The surface the binder covers on this target is a mixed one: a short helix carrying greasy and aromatic side chains, a stretch of strand, and loops studded with acidic residues. The target is 6-hydroxymethyl-7,8-dihydropterin pyrophosphokinase from Sulfolobales, possibly one domain of it; enzymes of this kind move pyrophosphate from ATP onto a pterin. The binder is a nanobody, a single antibody domain that reaches its target mainly through three loops, CDR1, CDR2 and CDR3. Every structure and every outcome below is a prediction model's opinion of the interface, not a bench measurement.

Target sequence: MNMKIKNDYVEKLNIIRDKRVAVVGAGPNLVSVNEISEDLIISADGATNFLYEHGIIPDIIVTDLDGISVFPEESIYVVHAHGDNIRKLYKVNNMKIVIGSAQVFPFGNIHLFGGFTDGDRAVILAKLFKAKEIVLYGMDFDSGYVGKYSKPYYEQNLPANWVKRNKLKIAKQIIEQVLSKDL
Starting nanobody sequence: QVQLVESGGGLVQAGGSLRLACIASGRIRNNYVMAWFRQAPGKEREFVAAILLATGTTYYGESVKGRFTISRDNAKNTVYLQMNRLKPEDTAVYFCAAGRVRRFTYDPPEYYDFWGQGTQVTVSS

Co-folded model of the target and the binder:
Amino acid sequence: MNMKIKNDYVEKLNIIRDKRVAVVGAGPNLVSVNEISEDLIISADGATNFLYEHGIIPDIIVTDLDGISVFPEESIYVVHAHGDNIRKLYKVNNMKIVIGSAQVFPFGNIHLFGGFTDGDRAVILAKLFKAKEIVLYGMDFDSGYVGKYSKPYYEQNLPANWVKRNKLKIAKQIIEQVLSKDL
Amino acid sequence: QVQLVESGGGLVQAGGSLRLACIASGRIRNNYVMAWFRQAPGKEREFVAAILLATGTTYYGESVKGRFTISRDNAKNTVYLQMNRLKPEDTAVYFCAAGRVRRFTYDPPEYYDFWGQGTQVTVSS
């Protein structure tokens, strides 16, 4: 049995401390990004595919396994497992450094600090590990669309249905609250 | 820390070929881009070619497209520039450069963190 998820793996996330951190989501405006100059890059799920296509390997990847289709060996993975993604857990076999989201996010604050999407979980992660600055890319929650990179089989940005729009609204509220807190 | 050493420069007649090599010492990772630049006397440093180490994707300056080829040998930690159909206008000091991939363009020299000493290429008519 491989013991990839350990306390010393969680301590690798201390590379976030005092860094300017880019959090990269798979929202519709991701395709318009032409530069990411921050010290450290955290990608959310399918945004990883976009970055990899352009030769950028994220330092940390936050994923529920739904949108990701590439697995850079060098990256630290924070994997959120839930009932809906059990069939995709085989993807973890392609990952070297894996941390379960339950090891990172505070007990008892699931709605606020456990995140609702991979994007908001990535922002929370950067805050918890004391990023100096957090800059968001591909996190356009008000567009009315889901991004091309949100799923590996999408060929373009698509209109968001009302369920998805509500999910994005909640994610936006979480991110705004986390970024506004004096943590 | 990366150190870069160029080799393969020299004197060649117009229409000829040369192959430059850039040997990297230290740890080169897949998140790097490696590139060639050149500088002729009295001119600014000009982008020649780049290769993304993660994907193998290559880019070329307009003045060399179709004549020059950048390639990589992972086993030797080496990047090559094959220069064919050389012209007197190709005369310059050629520099190898490396940097972390942070941007989606590769021609500004300020995007590169490490530079070699350069190797002279002279094309006689």

Residues are numbered straight along each chain, not by an antibody scheme. On the target, the helix runs through Phe50, Leu51, Tyr52, Glu53 and His54; Leu40 and Ile41 sit in strand; the loops bring Val33, Asn34, Glu35, Ile36, Glu38, Asp39, Gly55, Ile56, Ile57, Asp59 and Glu74. The model does not settle on how the starting nanobody docks, so its contacts cannot be read with any trust. It serves as the first running best.

The first design carries L52H, in CDR2 of the binder. What Leu52 touches is unknown while the docking is unsettled. The edit swaps a greasy side chain for a polar aromatic ring. Honestly, the L52H mutant looks like a step backward in the predictions. His52 has no dependable placement either, so the contacts offer no explanation. Leu52 stays.

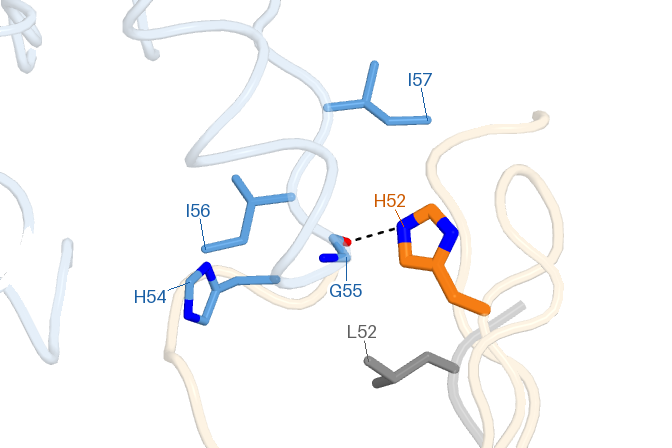
Close-up of L52H near target residues His54, Gly55, Ile56 and Ile57, with the old side chain in gray, the new one in orange and the target in blue. These views use one predicted model apiece and draw its polar contacts as dashes; the text counts only contacts that most of the models share.

Next is F104Y, in CDR3. Phe104 has no reliable contacts to list, and the edit adds only a hydroxyl to the ring. In the F104Y variant, the predicted bond with the target is weaker than in the running best. Tyr104 brings no settled docking, so why one hydroxyl should matter stays open. Phe104 is kept.

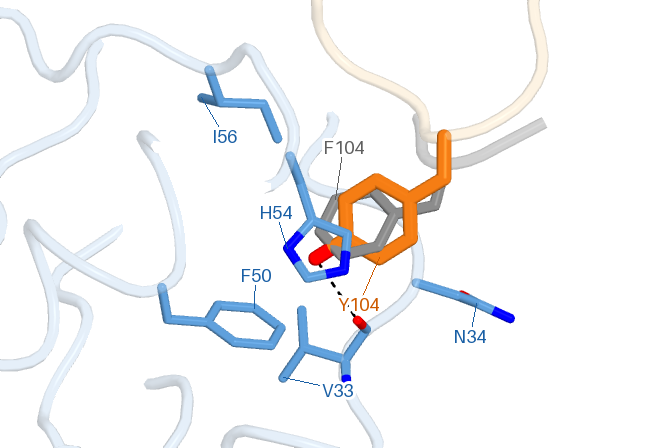
Close-up of F104Y near target residues Val33, Asn34, Phe50, His54 and Ile56.

R103D moves one residue back along CDR3 and reverses a charge. Arg103, too, has no readable contacts. Binding was evaluated computationally for R103D, which hurts predicted binding. Asp103 is no better placed, but the target has several acidic residues here, Glu35 among them, so a negative charge is probably unwelcome. Arg103 remains.

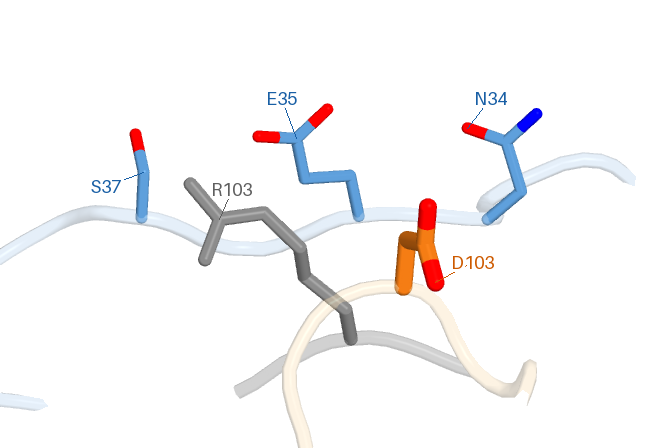
Close-up of R103D near target residues Asn34, Glu35 and Ser37.

The same position now takes R103N, which removes the positive charge without adding a negative one. The baseline is still the starting sequence, with Arg103 unplaced. R103N in the binder, when compared with the running best, produces looser predicted binding. No trustworthy contact appears for Asn103. Losing the positive charge beside an acidic surface may be the cost, an inference that covers R103D as well. The edit is dropped.

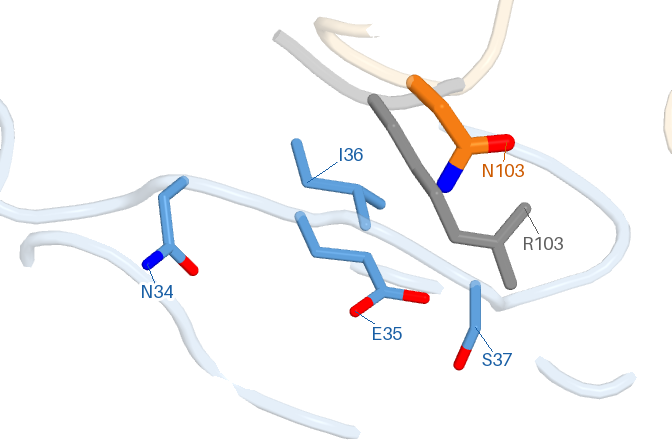
Close-up of R103N near target residues Asn34, Glu35, Ile36 and Ser37.

R103M tests a long, flexible, uncharged side chain in place of Arg103, whose own contacts are still unknown. Note re R103M: it weakens predicted affinity for the target. Met103 stays unplaced. Its length is not far from arginine's, so the missing charge is again the likeliest reason, though no contact confirms it. Arg103 stays once more.

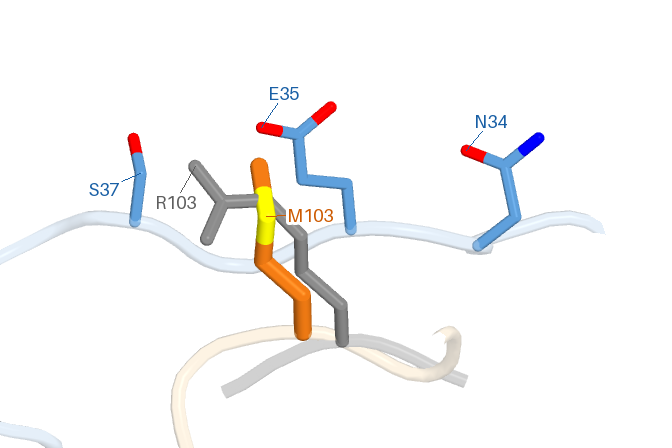
Close-up of R103M near target residues Asn34, Glu35 and Ser37.

Now two neighboring CDR3 edits arrive together, R103H and F104M. Neither Arg103 nor Phe104 has a contact to compare against. With the running best as the baseline, R103H plus F104M raises predicted affinity for the target, and the model now commits to a docked arrangement. His103 hydrogen-bonds to the target's Glu35 and rests against it. Met104 settles among Val33, Asn34, Phe50, His54 and Ile56, while its backbone hydrogen-bonds with the backbone of Asn34. A polar ring beside an acid and a flexible greasy chain in a largely nonpolar pocket both make sense, but the pair is never split, so neither edit can claim the gain. Both are carried forward.

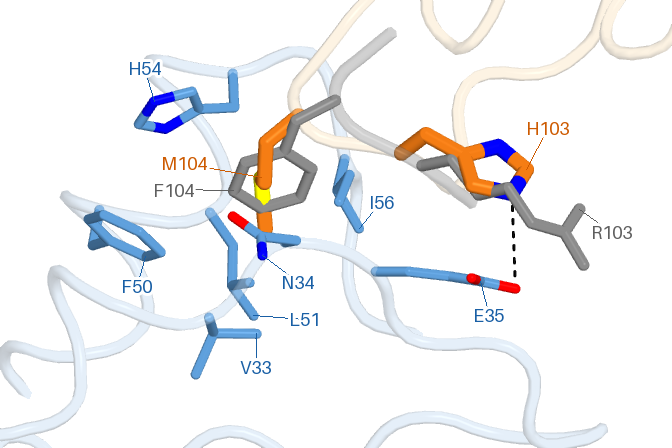
Close-up of R103H and F104M near target residues Val33, Asn34, Glu35, Phe50, Leu51, His54 and Ile56.

With a docking to read, CDR2 gets another look through L52F. Leu52 lies against the target's His54, and the edit offers a larger, aromatic side chain instead. Honestly, the L52F mutant looks like a big step backward by the model's reckoning. The docked arrangement is lost, and Phe52 has no dependable contact. The likely trouble is size: the space that takes leucine may not take a bulky ring. Leu52 is retained.

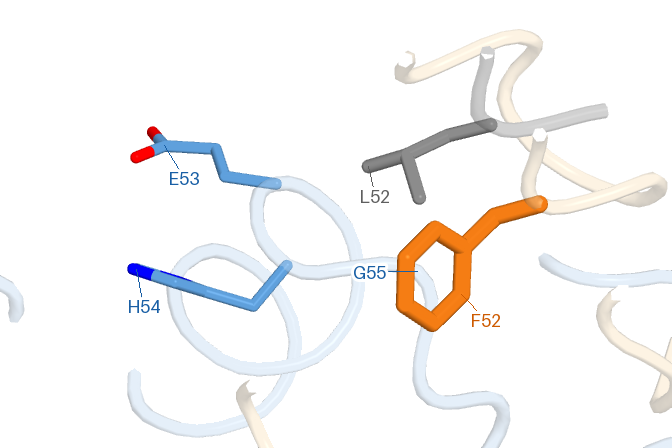
Close-up of L52F near target residues Glu53, His54 and Gly55.

The following design pairs N30Y in CDR1 with H103Y in CDR3. Asn30 only grazes the target's Ile57 and Glu74, whereas His103 holds its hydrogen bond to Glu35 and leans on it. In the N30Y, H103Y variant, the predicted bond with the target is much weaker than in the running best. Neither tyrosine keeps a trustworthy position. His103 had more contact to lose, yet the edits come as a pair and the blame cannot be divided. Both are discarded.

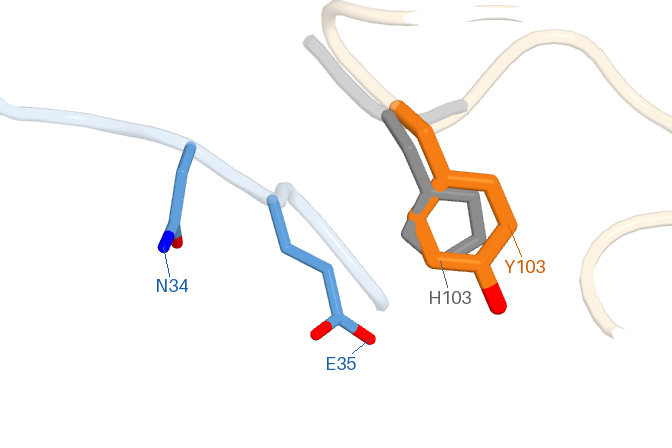
Close-up of H103Y, one of the two edits in this design, near target residues Asn34 and Glu35.

R102L goes to the middle of CDR3. Arg102 does two jobs: its backbone hydrogen-bonds with the backbone of Ile36, and its side chain hydrogen-bonds to the backbone of Glu38. Binding was evaluated computationally for R102L, which badly hurts predicted binding. No reliable contact survives at Leu102. A leucine side chain cannot form hydrogen bonds, so the link to Glu38 has no replacement, which probably accounts for part of the loss. Arg102 is kept.

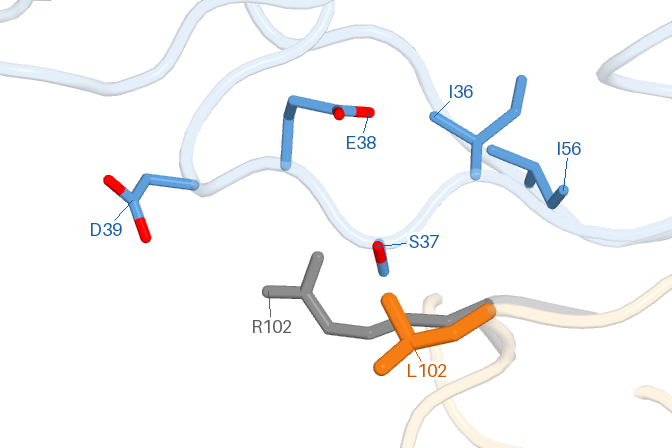
Close-up of R102L near target residues Ile36, Ser37, Glu38, Asp39 and Ile56.

M104Y returns to the pocket position. Met104 sits among Val33, Asn34, Phe50, His54 and Ile56, with its backbone bonded to that of Asn34. M104Y in the binder, when compared with the running best, produces far looser predicted binding. Tyr104 loses the settled docking altogether. A stiff, bulky ring with a polar tip is probably a poor substitute for a flexible greasy chain here. Tyrosine also fares worse than phenylalanine at this position in the earlier F104Y design. Met104 holds its place.

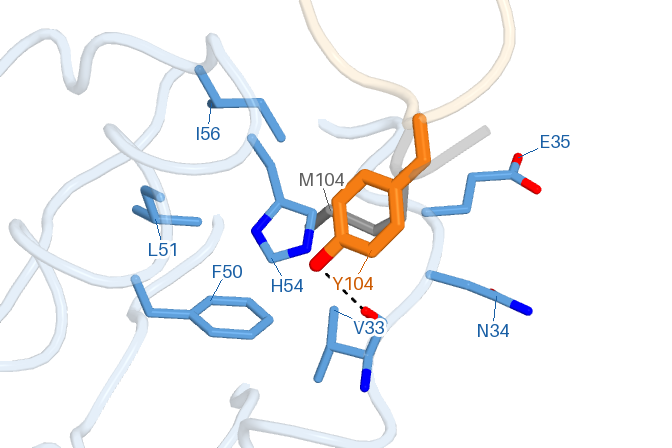
Close-up of M104Y near target residues Val33, Asn34, Glu35, Phe50, Leu51, His54 and Ile56.

T57K sits at the edge of CDR2. Thr57 makes no lasting contact with the target, and the edit gives it a long, positively charged side chain. Note re T57K: it greatly improves predicted affinity for the target. Lys57 itself only just reaches the target's Glu53. Attraction between opposite charges is the plausible reason, but so faint a contact hardly accounts for so large a gain, and part of it stays unexplained. Lys57 joins the running best.

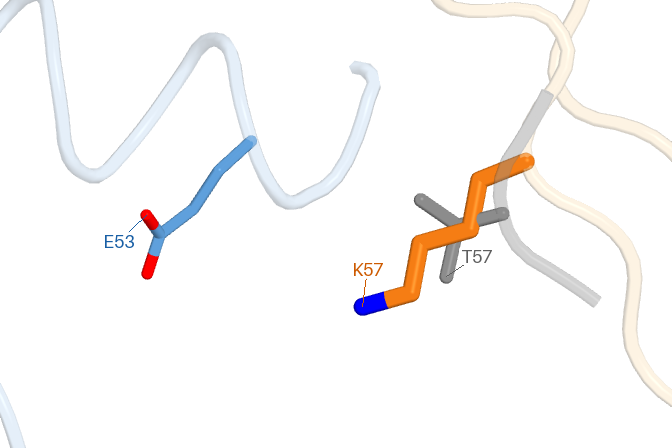
Close-up of T57K near target residue Glu53.

N31D, in CDR1, exchanges a neutral polar side chain for an acidic one of similar size. Asn31 lies against the target's Ile57. With the running best as the baseline, N31D raises predicted affinity for the target. Asp31 still rests on Ile57, so the local contact looks unchanged. The differences appear at the binder's Arg102, which gains a hydrogen bond to the backbone of Asp39 and contact with Ile41 while giving up one to the backbone of Ser37. Whether the edit causes that shift is unclear. Asp31 is carried forward.

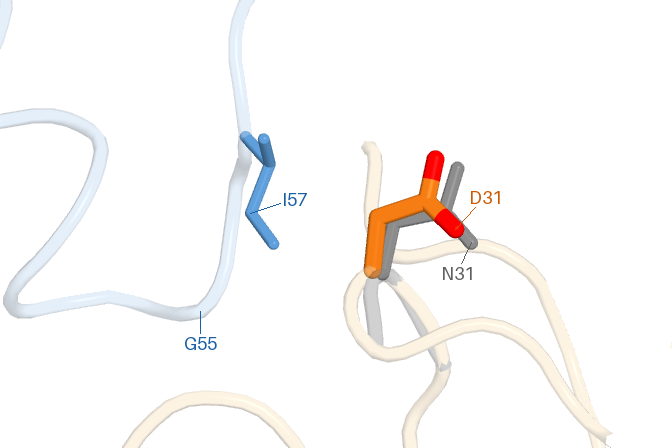
Close-up of N31D near target residues Gly55 and Ile57.

V101D puts a negative charge into CDR3 where Val101 nestles against the target's Gly55 and Ile56. Honestly, the V101D mutant looks like a large step backward in the predictions. Asp101 has no dependable contact, and the docking falls apart with it. A charged side chain has little to gain beside greasy Ile56, which likely explains much of the damage. Val101 stays.

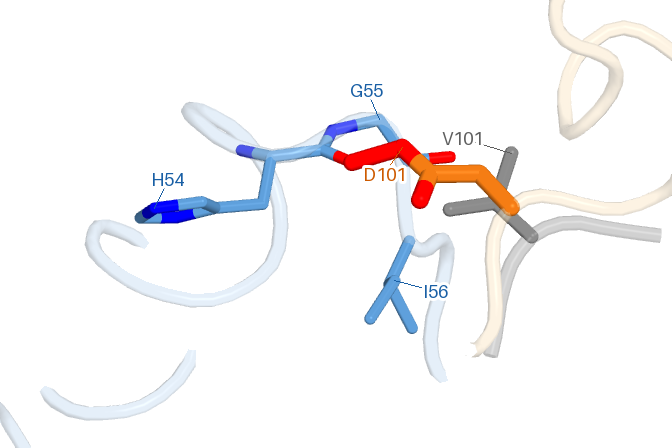
Close-up of V101D near target residues His54, Gly55 and Ile56.

Y106G strips a CDR3 side chain down to nothing. Tyr106 uses that side chain to hydrogen-bond to the backbone of the target's His54. In the Y106G variant, the predicted bond with the target is far weaker than in the running best. Glycine has no side chain with which to make the bond, and no settled contact takes its place. That missing anchor is the simplest reading. Tyr106 is restored.

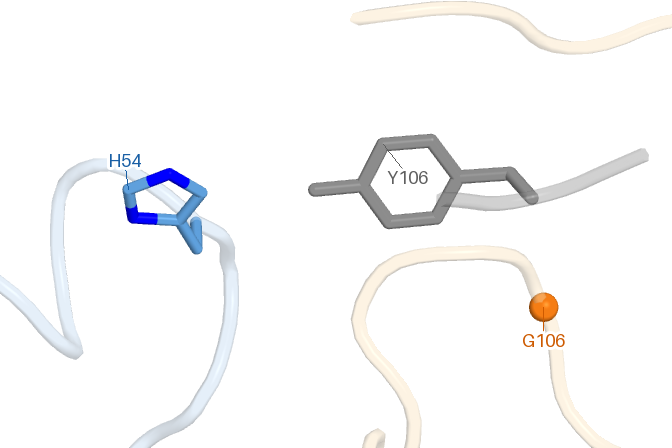
Close-up of Y106G near target residue His54.

R102I tries another greasy residue at Arg102, which by now is busier than before: its side chain hydrogen-bonds to the backbones of Ile36, Glu38 and Asp39 and rests on Ile36 and Ile41, while its backbone pairs with that of Ile36. Binding was evaluated computationally for R102I, which severely hurts predicted binding. Ile102 keeps only the backbone pairing. As with R102L, the new side chain cannot hydrogen-bond, so the polar links to the target's backbone are probably what is missed. Arg102 remains.

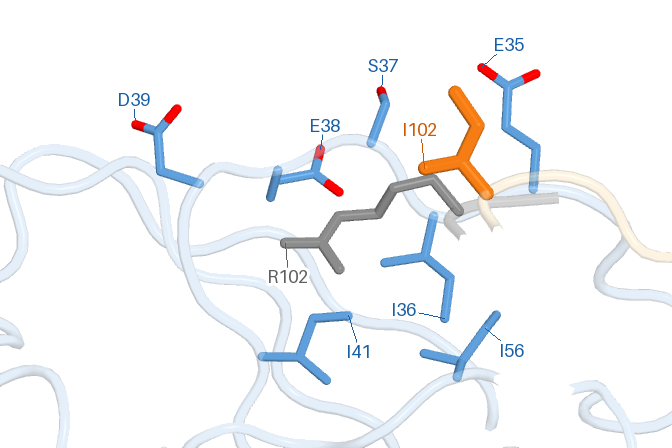
Close-up of R102I near target residues Glu35, Ile36, Ser37, Glu38, Asp39, Ile41 and Ile56.

L52R gives CDR2 a long, charged side chain in place of Leu52, which lies against His54. L52R in the binder, when compared with the running best, produces far looser predicted binding. Arg52 does find partners, hydrogen-bonding to the backbone of His54 and resting on Gly55. Elsewhere, though, the binder's Ala54 loses its backbone hydrogen bond to Tyr52, Arg102 loses contact with Ile41, and Tyr106 loses its hydrogen bond to His54. The larger side chain probably disturbs its surroundings more than its own new bond repays. Leu52 is kept.

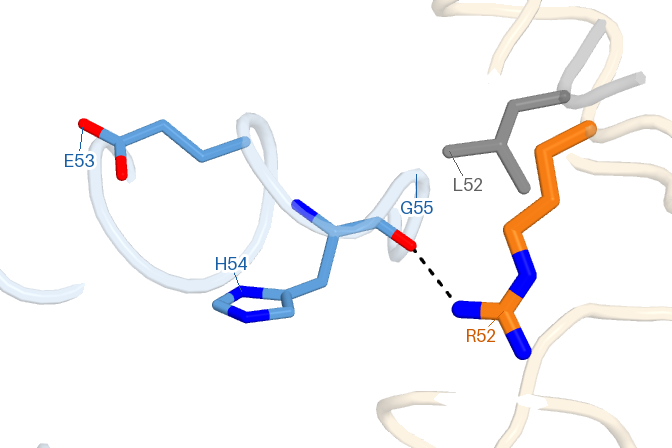
Close-up of L52R near target residues Glu53, His54 and Gly55.

D31L revisits CDR1, where Asp31 rests on the target's Ile57. A greasy leucine might seem a natural companion for isoleucine. Note re D31L: it strongly weakens predicted affinity for the target. Leu31 has no dependable contact, and the docking is no longer settled. Polarity seems to count for something at this position, but the contact with Ile57 does not show why. Asp31 stays.

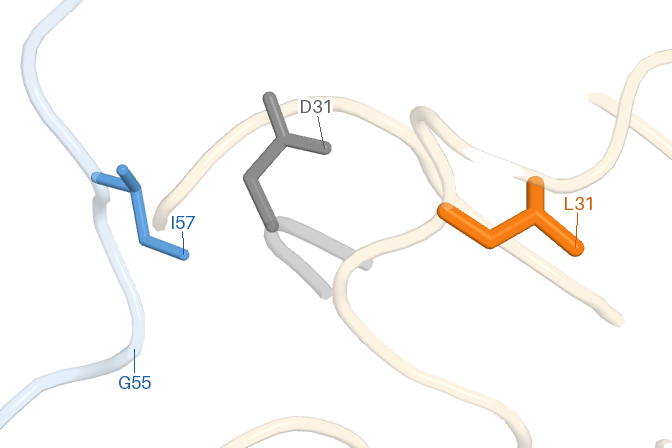
Close-up of D31L, laid onto the earlier design's pose, near target residues Gly55 and Ile57.

The overall best is therefore the design carrying R103H, F104M, T57K and N31D, predicted to bind far better than the starting nanobody.

Final nanobody sequence: QVQLVESGGGLVQAGGSLRLACIASGRIRNDYVMAWFRQAPGKEREFVAAILLATGKTYYGESVKGRFTISRDNAKNTVYLQMNRLKPEDTAVYFCAAGRVRHMTYDPPEYYDFWGQGTQVTVSS

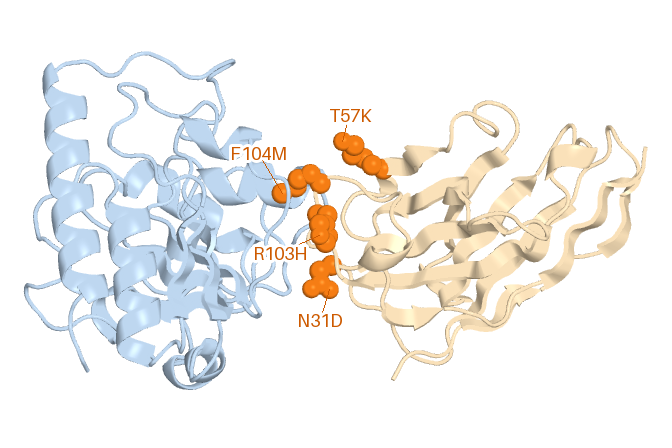
The whole final complex, with the target in pale blue, the binder in pale orange and the side chains that differ from the start as orange spheres.

What this target wants, as far as the predictions go, is a CDR3 that does most of the holding. They favor arginine at 102, whose side chain can hydrogen-bond to the target's backbone from Ile36 to Asp39; leucine and isoleucine both fail there. They favor a small greasy residue at 101 against Gly55 and Ile56, and a tyrosine at 106 to reach the backbone of His54. Histidine at 103 beside Glu35 and methionine at 104 in the pocket around Phe50 work as a pair, their separate shares unknown. Arg100, never varied, forms a modelled salt bridge with Asp59.

CDR2 and CDR1 support this. Leucine at 52 outperforms histidine, phenylalanine and arginine, so a medium-sized greasy side chain is favored against His54. Lysine at 57 is favored near Glu53, although its contact is faint. At 31, aspartate does better than asparagine or leucine, for reasons the contacts leave open.

The predictions advise against an acid at 101, tyrosine at 104, greasy side chains at 102, and bulky or charged replacements at 52. More broadly, they favor matching the target's acidic loops with positive or hydrogen-bonding side chains, and keeping flexible greasy ones for its nonpolar pocket.